A nanobody against the nucleotidyltransferase domain protein PXO1-24

The target was the nucleotidyltransferase domain protein PXO1-24 from Eubacteriales: MDLQIRSELDMISKTIADTVSVNTIYLFGSYAYGQPHRDSDFDLYVIIPDDSMRPLEAMQTIGHALYHVKKRPADILVGTQSNFEQRKTLPTIERTIFRNGVILYGDQQPVQAMA

The starting nanobody, numbered sequentially along its chain, was: EVQLVESGGRLVRTGGSLRLSCAASGRSFIIGLMGWFRQAPGKEREVVAAINEFSGSTWHADFVKGRFTISRDNAKNTVYLQMNSLKPEDTAVYYCAASTNAQLTVDSAYWGQGTQVTVSS

Folding the sequences together gives this model.
């Protein structure tokens, strides 16, 4: 049921935002735009402010913080705001996430009107 | 599959107020965005407002800014559009829309049946 998944994602998002400085958290992969199984891992992309922290350090810090919180594997990617802005316009995972991911934390982007 | 049911559209006078409701149901794991589109006779369907179902962040089109407000309830299965200071140009069929991701577009949206709003002089 979606209530359990929602509760897990809310707890993960809160933990991440309490642990490092965060601009946006995206859910991507099967739970966002695929067909997840009961055992499917969460895939999260965390956008941090420029000059706040090195992405590798943030990823390790978040992974440590989530160890006691998460009830399933969660794959965490981290990028800076400027790096995400550049890469979302290129054929990258960031573009796929920008177009198709679910924002769990941060400001909502304007939606595209009917073509 | 997500099912959306709009309600609340009716005839109101210029300057009046109206609240639209949209209830979402179905077996989707994730609904990321919900929102409202409208379509006036002879015109293209246009986005009015959107809300992120996780963060609660909202967006409103410039032509309704200050007059319309999107919101959701604490159960997070119903969204509302509060429409104030209504004008004849707001006359349209209003559609609830939902997306399982962070984009609310025609190709990625689930649609309600629409509810007619008519604003008289």
């Amino acid at each position: 049921m979606d209530l359990q998944i929602r509760s897990e994602l809310d707890m993960i998002s809160k933990t991440i935002a309490d642990t490092v400085s965060v601009n946006t958290i995206y859910l991507f992969g099967s739970y966002a735009y695929g067909q997840p199984h009961r055992d499917s891992d969460f895939d999260l992309y965390v956008i941090i402010p420029d000059d706040s922290m090195r992405p590798l350090e943030a990823m390790q810090t978040i992974g440590h913080a989530l160890y006691h919180v998460k009830k399933r594997p969660a794959d965490i990617l981290v990028g800076t705001q400027s790096n995400f802005e550049q890469r979302k316009t290129l054929p990258t995972i960031e573009r796929t996430i920008f177009r198709n991911g679910v924002i769990l934390y941060g400001d909502q982007q304007p939606v595209q009107a009917m073509a | 599959e997500v099912q959306l049911v709009e309600s609340g559209g009716r005839l109101v006078r210029t300057g009046g107020s109206l609240r639209l409701s949209c209830a979402a149901s179905g077996r989707s794991f994730i609904i990321g965005l919900m929102g409202w589109f409208r379509q006036a006779p002879g015109k293209e369907r246009e986005v009015v407002a959107a809300i992120n179902e996780f963060s609660g962040s909202t967006w409103h089109a410039d032509f309704v800014k200050g007059r319309f407000t999107i919101s959701r309830d604490n159960a997070k299965n119903t969204v509302y559009l509060q429409m104030n200071s209504l004008k004849p140009e707001d006359t349209a069929v209003y559609y609830c829309a939902a997306s399982t991701n962070a984009q609310l577009t025609v190709d990625s949206a689930y649609w309600g049946q629409g509810t007619q709003v008519t604003v008289s002089s």

Every structure and effect described here was predicted, and none comes from a measurement.

The first variant, F54E+V106S, was predicted to bind far worse than the starting nanobody, which remained the template. F54 in CDR2 had rested against target R6, L9, V102 and L104, and V106 in CDR3 against target M114. The variant could not be placed on the target with confidence. Putting a carboxylate into the largely hydrophobic site of F54 was the likelier problem, although the swaps were not tested separately.

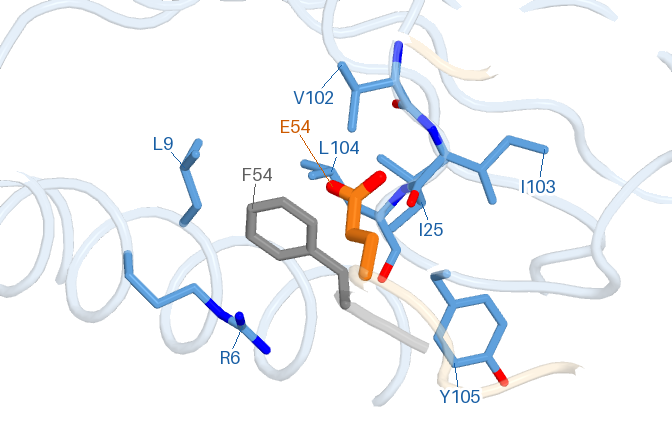
F54E laid onto the template's pose near target R6, L9, V102 and L104, with the old side chain gray, the new one orange and target residues blue. These views use one predicted model apiece and draw its polar contacts as dashes; the discussion ignores those that don't recur across predictions.

S28R, in CDR1, was predicted to be beneficial and joined the template. The serine had only grazed target D2, whereas the arginine brushed target M1, D2, A32, G34 and Q35. Its longer reach and its positive charge near an aspartate may have helped, but such light contacts offered only a partial explanation.

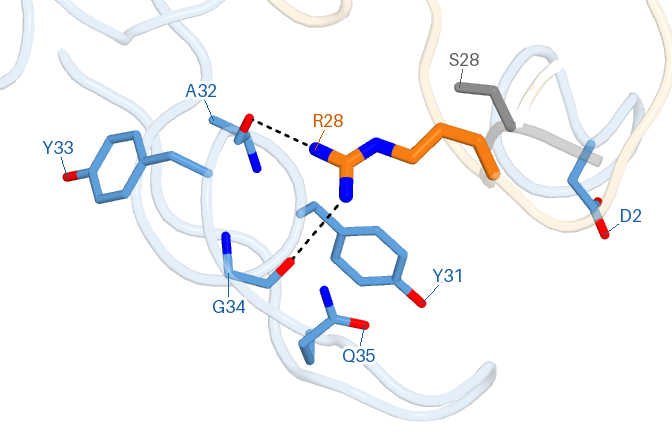
S28R beside target D2, A32, G34 and Q35.

With N52D+N101D, predicted affinity was much lower, and the pair was dropped. N52 in CDR2 had hydrogen-bonded to the backbone of target I103, and N101 in CDR3 had leaned on target N100. No reliable binding mode emerged for the variant. Aspartate keeps the shape of asparagine but adds a charge and cannot donate a side-chain hydrogen bond, which could have been costly at either position.

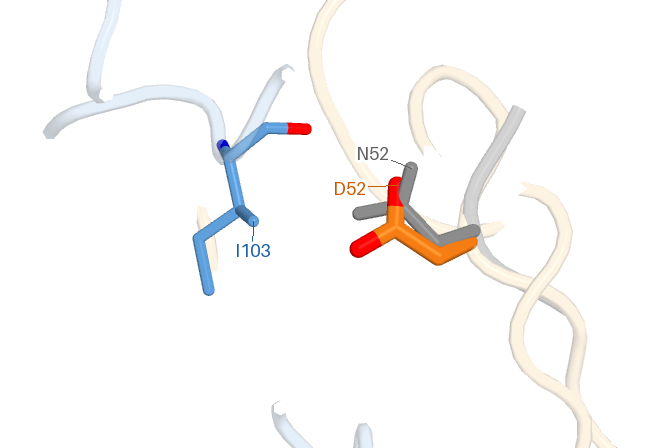
N52D superimposed on the template's pose, next to target I103.

S57N+V106E was predicted to bind better and became the template. In CDR2, S57 had hydrogen-bonded to the backbone of target G106. The asparagine kept that bond, reached the backbone of target Q108 and lay against D107, while binder W59 gained contact with target Q109. Binder position 106 had no persistent partner just before or after the swap, so the longer polar side chain at 57 seemed the more plausible contributor, though it was never isolated.

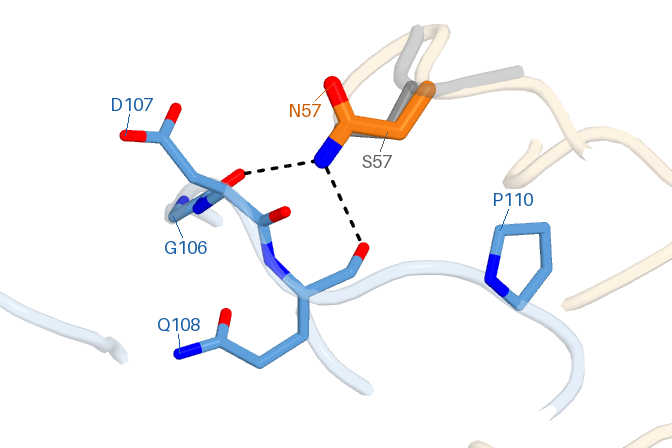
S57N alongside target G106, D107, Q108 and P110.

The variant F29G+A102L was predicted to be strongly deleterious and was discarded. F29 in CDR1 had nestled among target D2, Y31, P36, H37 and R38, with a main-chain hydrogen bond to D2. A102 in CDR3 had paired its backbone with that of target G101 and touched target I103. The variant's placement was too uncertain to assign contacts. Glycine removed a well-surrounded ring and leucine may have crowded a close backbone pairing, and either might have been enough.

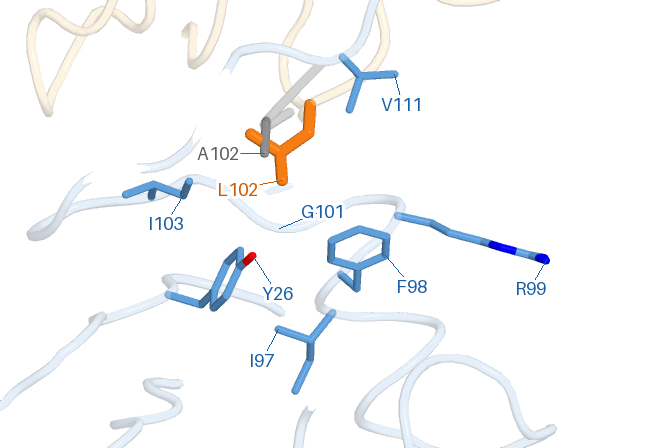
A102L among target F98, R99, G101, I103 and V111.

For L33V+Q103R, predicted affinity was much higher, and both swaps were carried forward. Q103 in CDR3 had rested on target Q112. Arginine kept that contact, added target V111 and hydrogen-bonded to the backbone of target F98 and R99, at a helix end where free carbonyls would suit a guanidinium group. In CDR1, valine touched target P110 as leucine had, and binder I31 picked up target M1. The arginine made the more visible change, but the smaller residue at 33 could also have let the target loop settle closer.

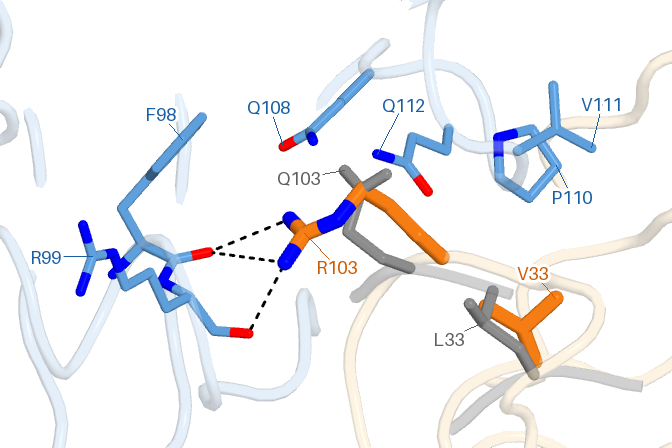
Q103R and L33V with target F98, R99, P110, V111 and Q112.

N52R+R103Q was predicted to be very harmful, so the template stood. Arginine at 52 still touched target I103 but gave up the hydrogen bond to its backbone, bonding instead to the main chain of target Q108 and Q109 and lying against P110. Glutamine at 103 likewise traded the backbone of target F98 and R99 for that of Q109 and Q112, and binder I31 lost target M1. New bonds to a presumably mobile loop were apparently a poor exchange for those to a strand and a helix.

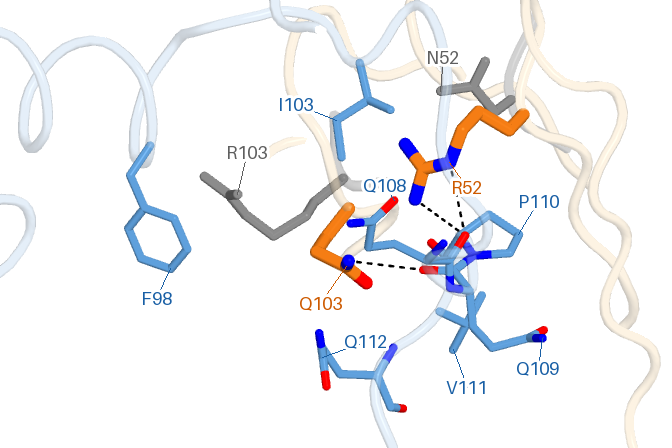
R103Q and N52R near target F98, I103, Q108, Q109 and Q112.

V33W+N57I was predicted to bind much worse and was not kept. Tryptophan still met target P110, but isoleucine could only lie against target G106 and D107, without the asparagine's hydrogen bonds to G106 and Q108. Elsewhere, binder R28 lost a hydrogen bond to target A32, and binder A50 and N77 lost target P110 and M1, respectively. Such scattered losses suggested that the whole nanobody had shifted, perhaps to accommodate the indole.

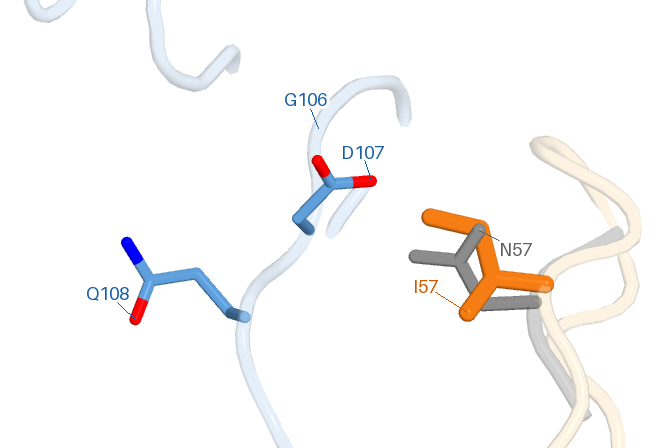
N57I next to target G106, D107 and Q108.

A50L+R103D lowered predicted affinity and was set aside. In CDR2, leucine extended the alanine's contact with target P110 to V111 and Q112. Aspartate at 103 touched only target A113, having no donor for the backbone that the arginine had bound. Binder F37, V47 and T58 gained contacts with the target's C-terminal stretch, while binder R28, N57 and W59 gave up some of theirs. The extra packing did not appear to repay these losses.

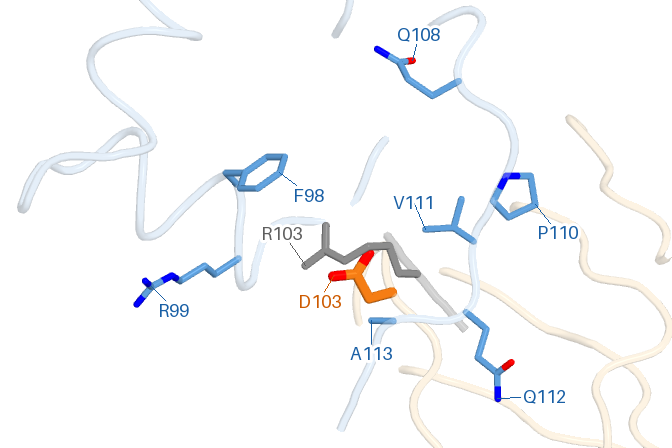
R103D with target F98, R99, V111, Q112 and A113.

F29Y+I30V was predicted to be neutral, leaving the template unchanged. Tyrosine preserved the phenylalanine's contacts and added target I5 and a hydrogen bond to the backbone of target R38. Its CDR1 neighbor sat against target L27, Y31 and V102 as either isoleucine or valine. Both sites seemed to accept conservative changes, and the added hydrogen bond brought no net gain for the pair.

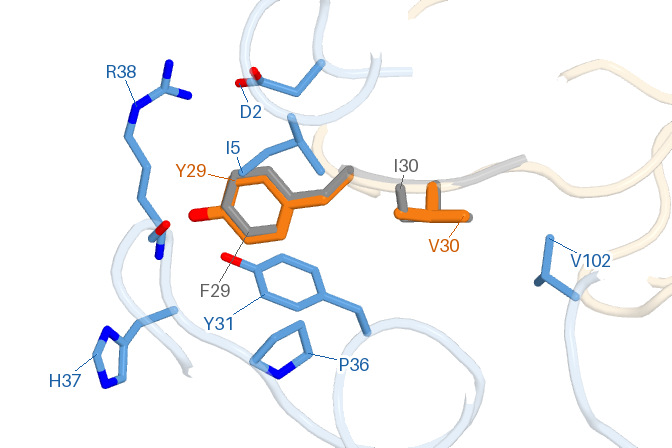
F29Y and I30V amid target D2, I5, Y31, P36, R38 and V102.

Predicted affinity also stayed about level with I30V+I31V, which was not adopted. V30 again kept the isoleucine's partners. The shorter side chain at 31 drew back to the edge of target M1, while binder F29 gained target I5. The full length of these isoleucines therefore looked dispensable.

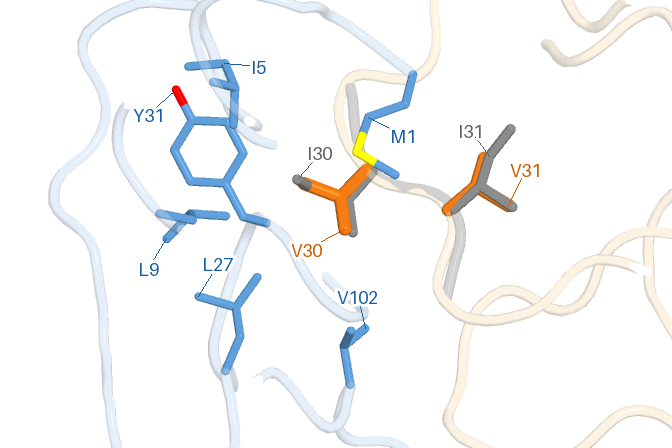
I30V and I31V near target M1, I5, L27, Y31 and V102.

T105S, in CDR3, was predicted to be harmless but no improvement, and the threonine stayed. Either residue only skimmed target Q112, as one would expect at the rim of an interface. Binder N101 gained a hydrogen bond to the backbone of target R99, to no evident advantage.

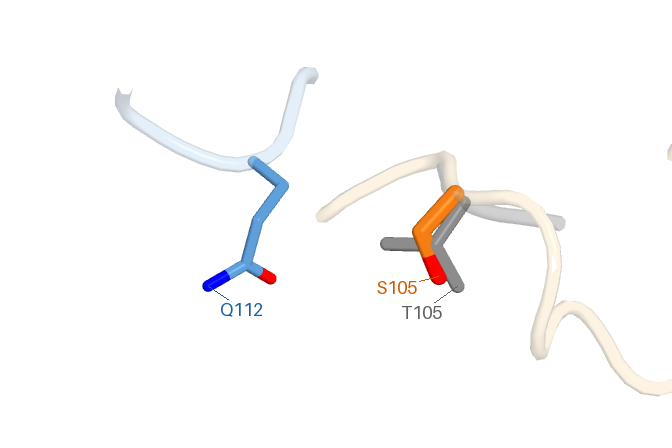
T105S beside target Q112.

The single swap N101F was predicted to be highly deleterious and was rejected. The ring lay against target N100, as the asparagine had. Nearby, binder R103 gained packing against target F98 but lost its hydrogen bond to R99. The bulky ring may have disturbed the seating of CDR3, although these modest contact changes did not explain so large a drop.

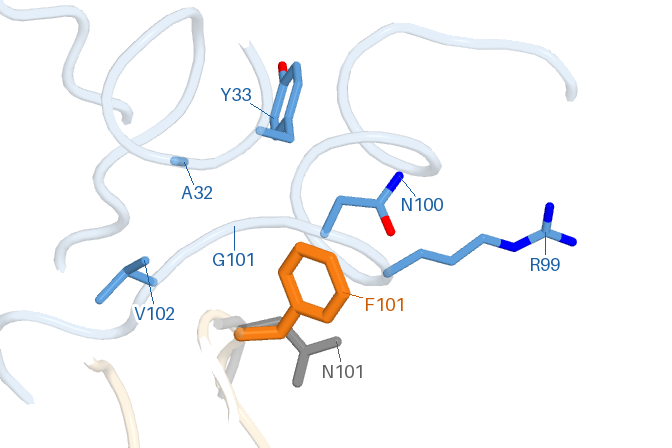
N101F among target A32, Y33, R99, N100 and G101.

S55T+R103I was predicted to bind about as well as the template, which was retained. In CDR2, S55 had been in glancing contact with target L104, Y105 and G106, whereas threonine sat firmly against target I103, L104 and Y105. Isoleucine at binder 103 kept target V111 and Q112 but lost the bonds to F98 and R99. Either the threonine compensated, or the arginine's hydrogen bonds mattered less than its packing against the loop.

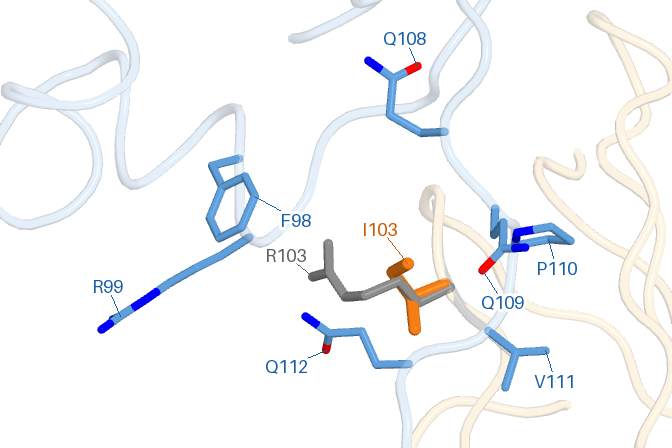
R103I with target F98, R99, V111 and Q112.

With V33M, predicted affinity was lower, so valine stayed. Methionine lay against target V111 instead of P110. Binder A50 also lost P110, and binder R28 and N57 lost their hydrogen bonds to target A32 and Q108, respectively. Together with the leucine and tryptophan variants, this isolated swap suggested that a compact side chain at 33 seated the target loop best.

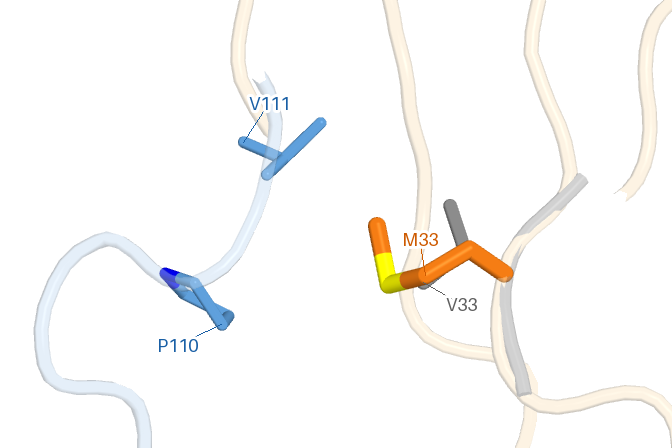
V33M against target P110 and V111.

S55D was predicted to be neutral and was not taken up. In place of the serine's light contacts, aspartate rested on target Y105 and hydrogen-bonded to the backbone of target G106. The cost of partly desolvating a carboxylate may have offset those gains.

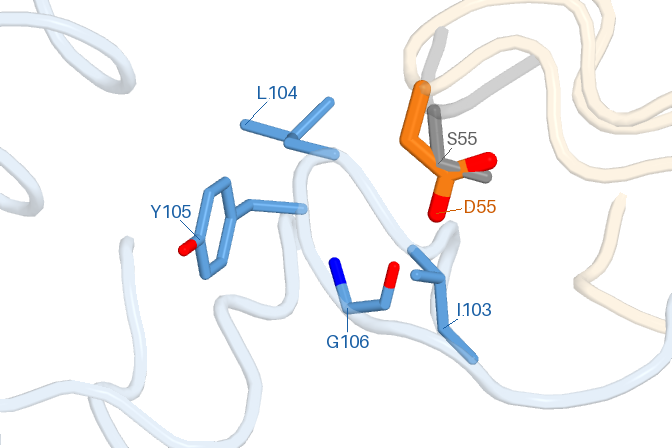
S55D near target I103, L104, Y105 and G106.

The best design carried S28R+L33V+S57N+Q103R+V106E and was predicted to bind far better than the start, through a confidently modelled interface. Its sequence was: EVQLVESGGRLVRTGGSLRLSCAASGRRFIIGVMGWFRQAPGKEREVVAAINEFSGNTWHADFVKGRFTISRDNAKNTVYLQMNSLKPEDTAVYYCAASTNARLTEDSAYWGQGTQVTVSS

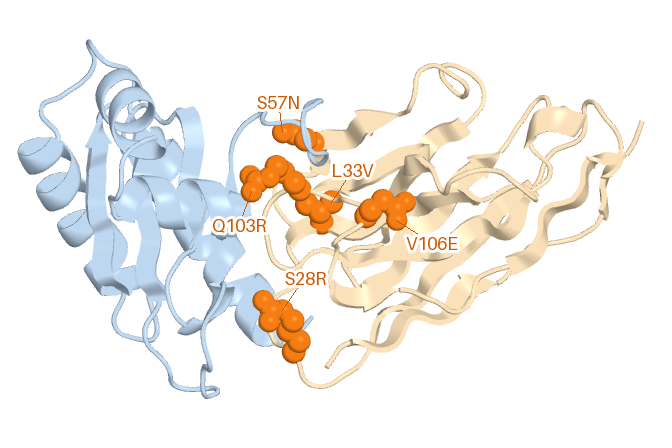
The whole final complex, with the target pale blue, the binder pale orange and the side chains that differ from the start as orange spheres.

Overall, the predictions favored a binder that combined hydrophobic anchors with hydrogen bonds to the target's backbone. The anchors were an aromatic ring at binder 29, against target Y31 and P36 to R38, a branched aliphatic residue at binder 30, and phenylalanine at binder 54, against target L9, V102 and L104. Binder N52 and A102 held the main chain of target I103 and G101, and binder N57 that of target G106 and Q108. Around target P110, the favored arrangement was compact binder V33 and A50, with W59 alongside. Arginine was favored at binder 28 and served well at 103, though isoleucine there was tolerated together with S55T. Binder positions 31, 55 and 105 accepted modest changes.

The predictions argued most directly against a long side chain at binder 33 and an aromatic ring at binder 101. On the weaker evidence of paired swaps, they also discouraged acidic residues at binder 52, 54, 101 and 103, extra bulk at 50, 52 and 102, a nonpolar residue at 57, and loss of the ring at 29.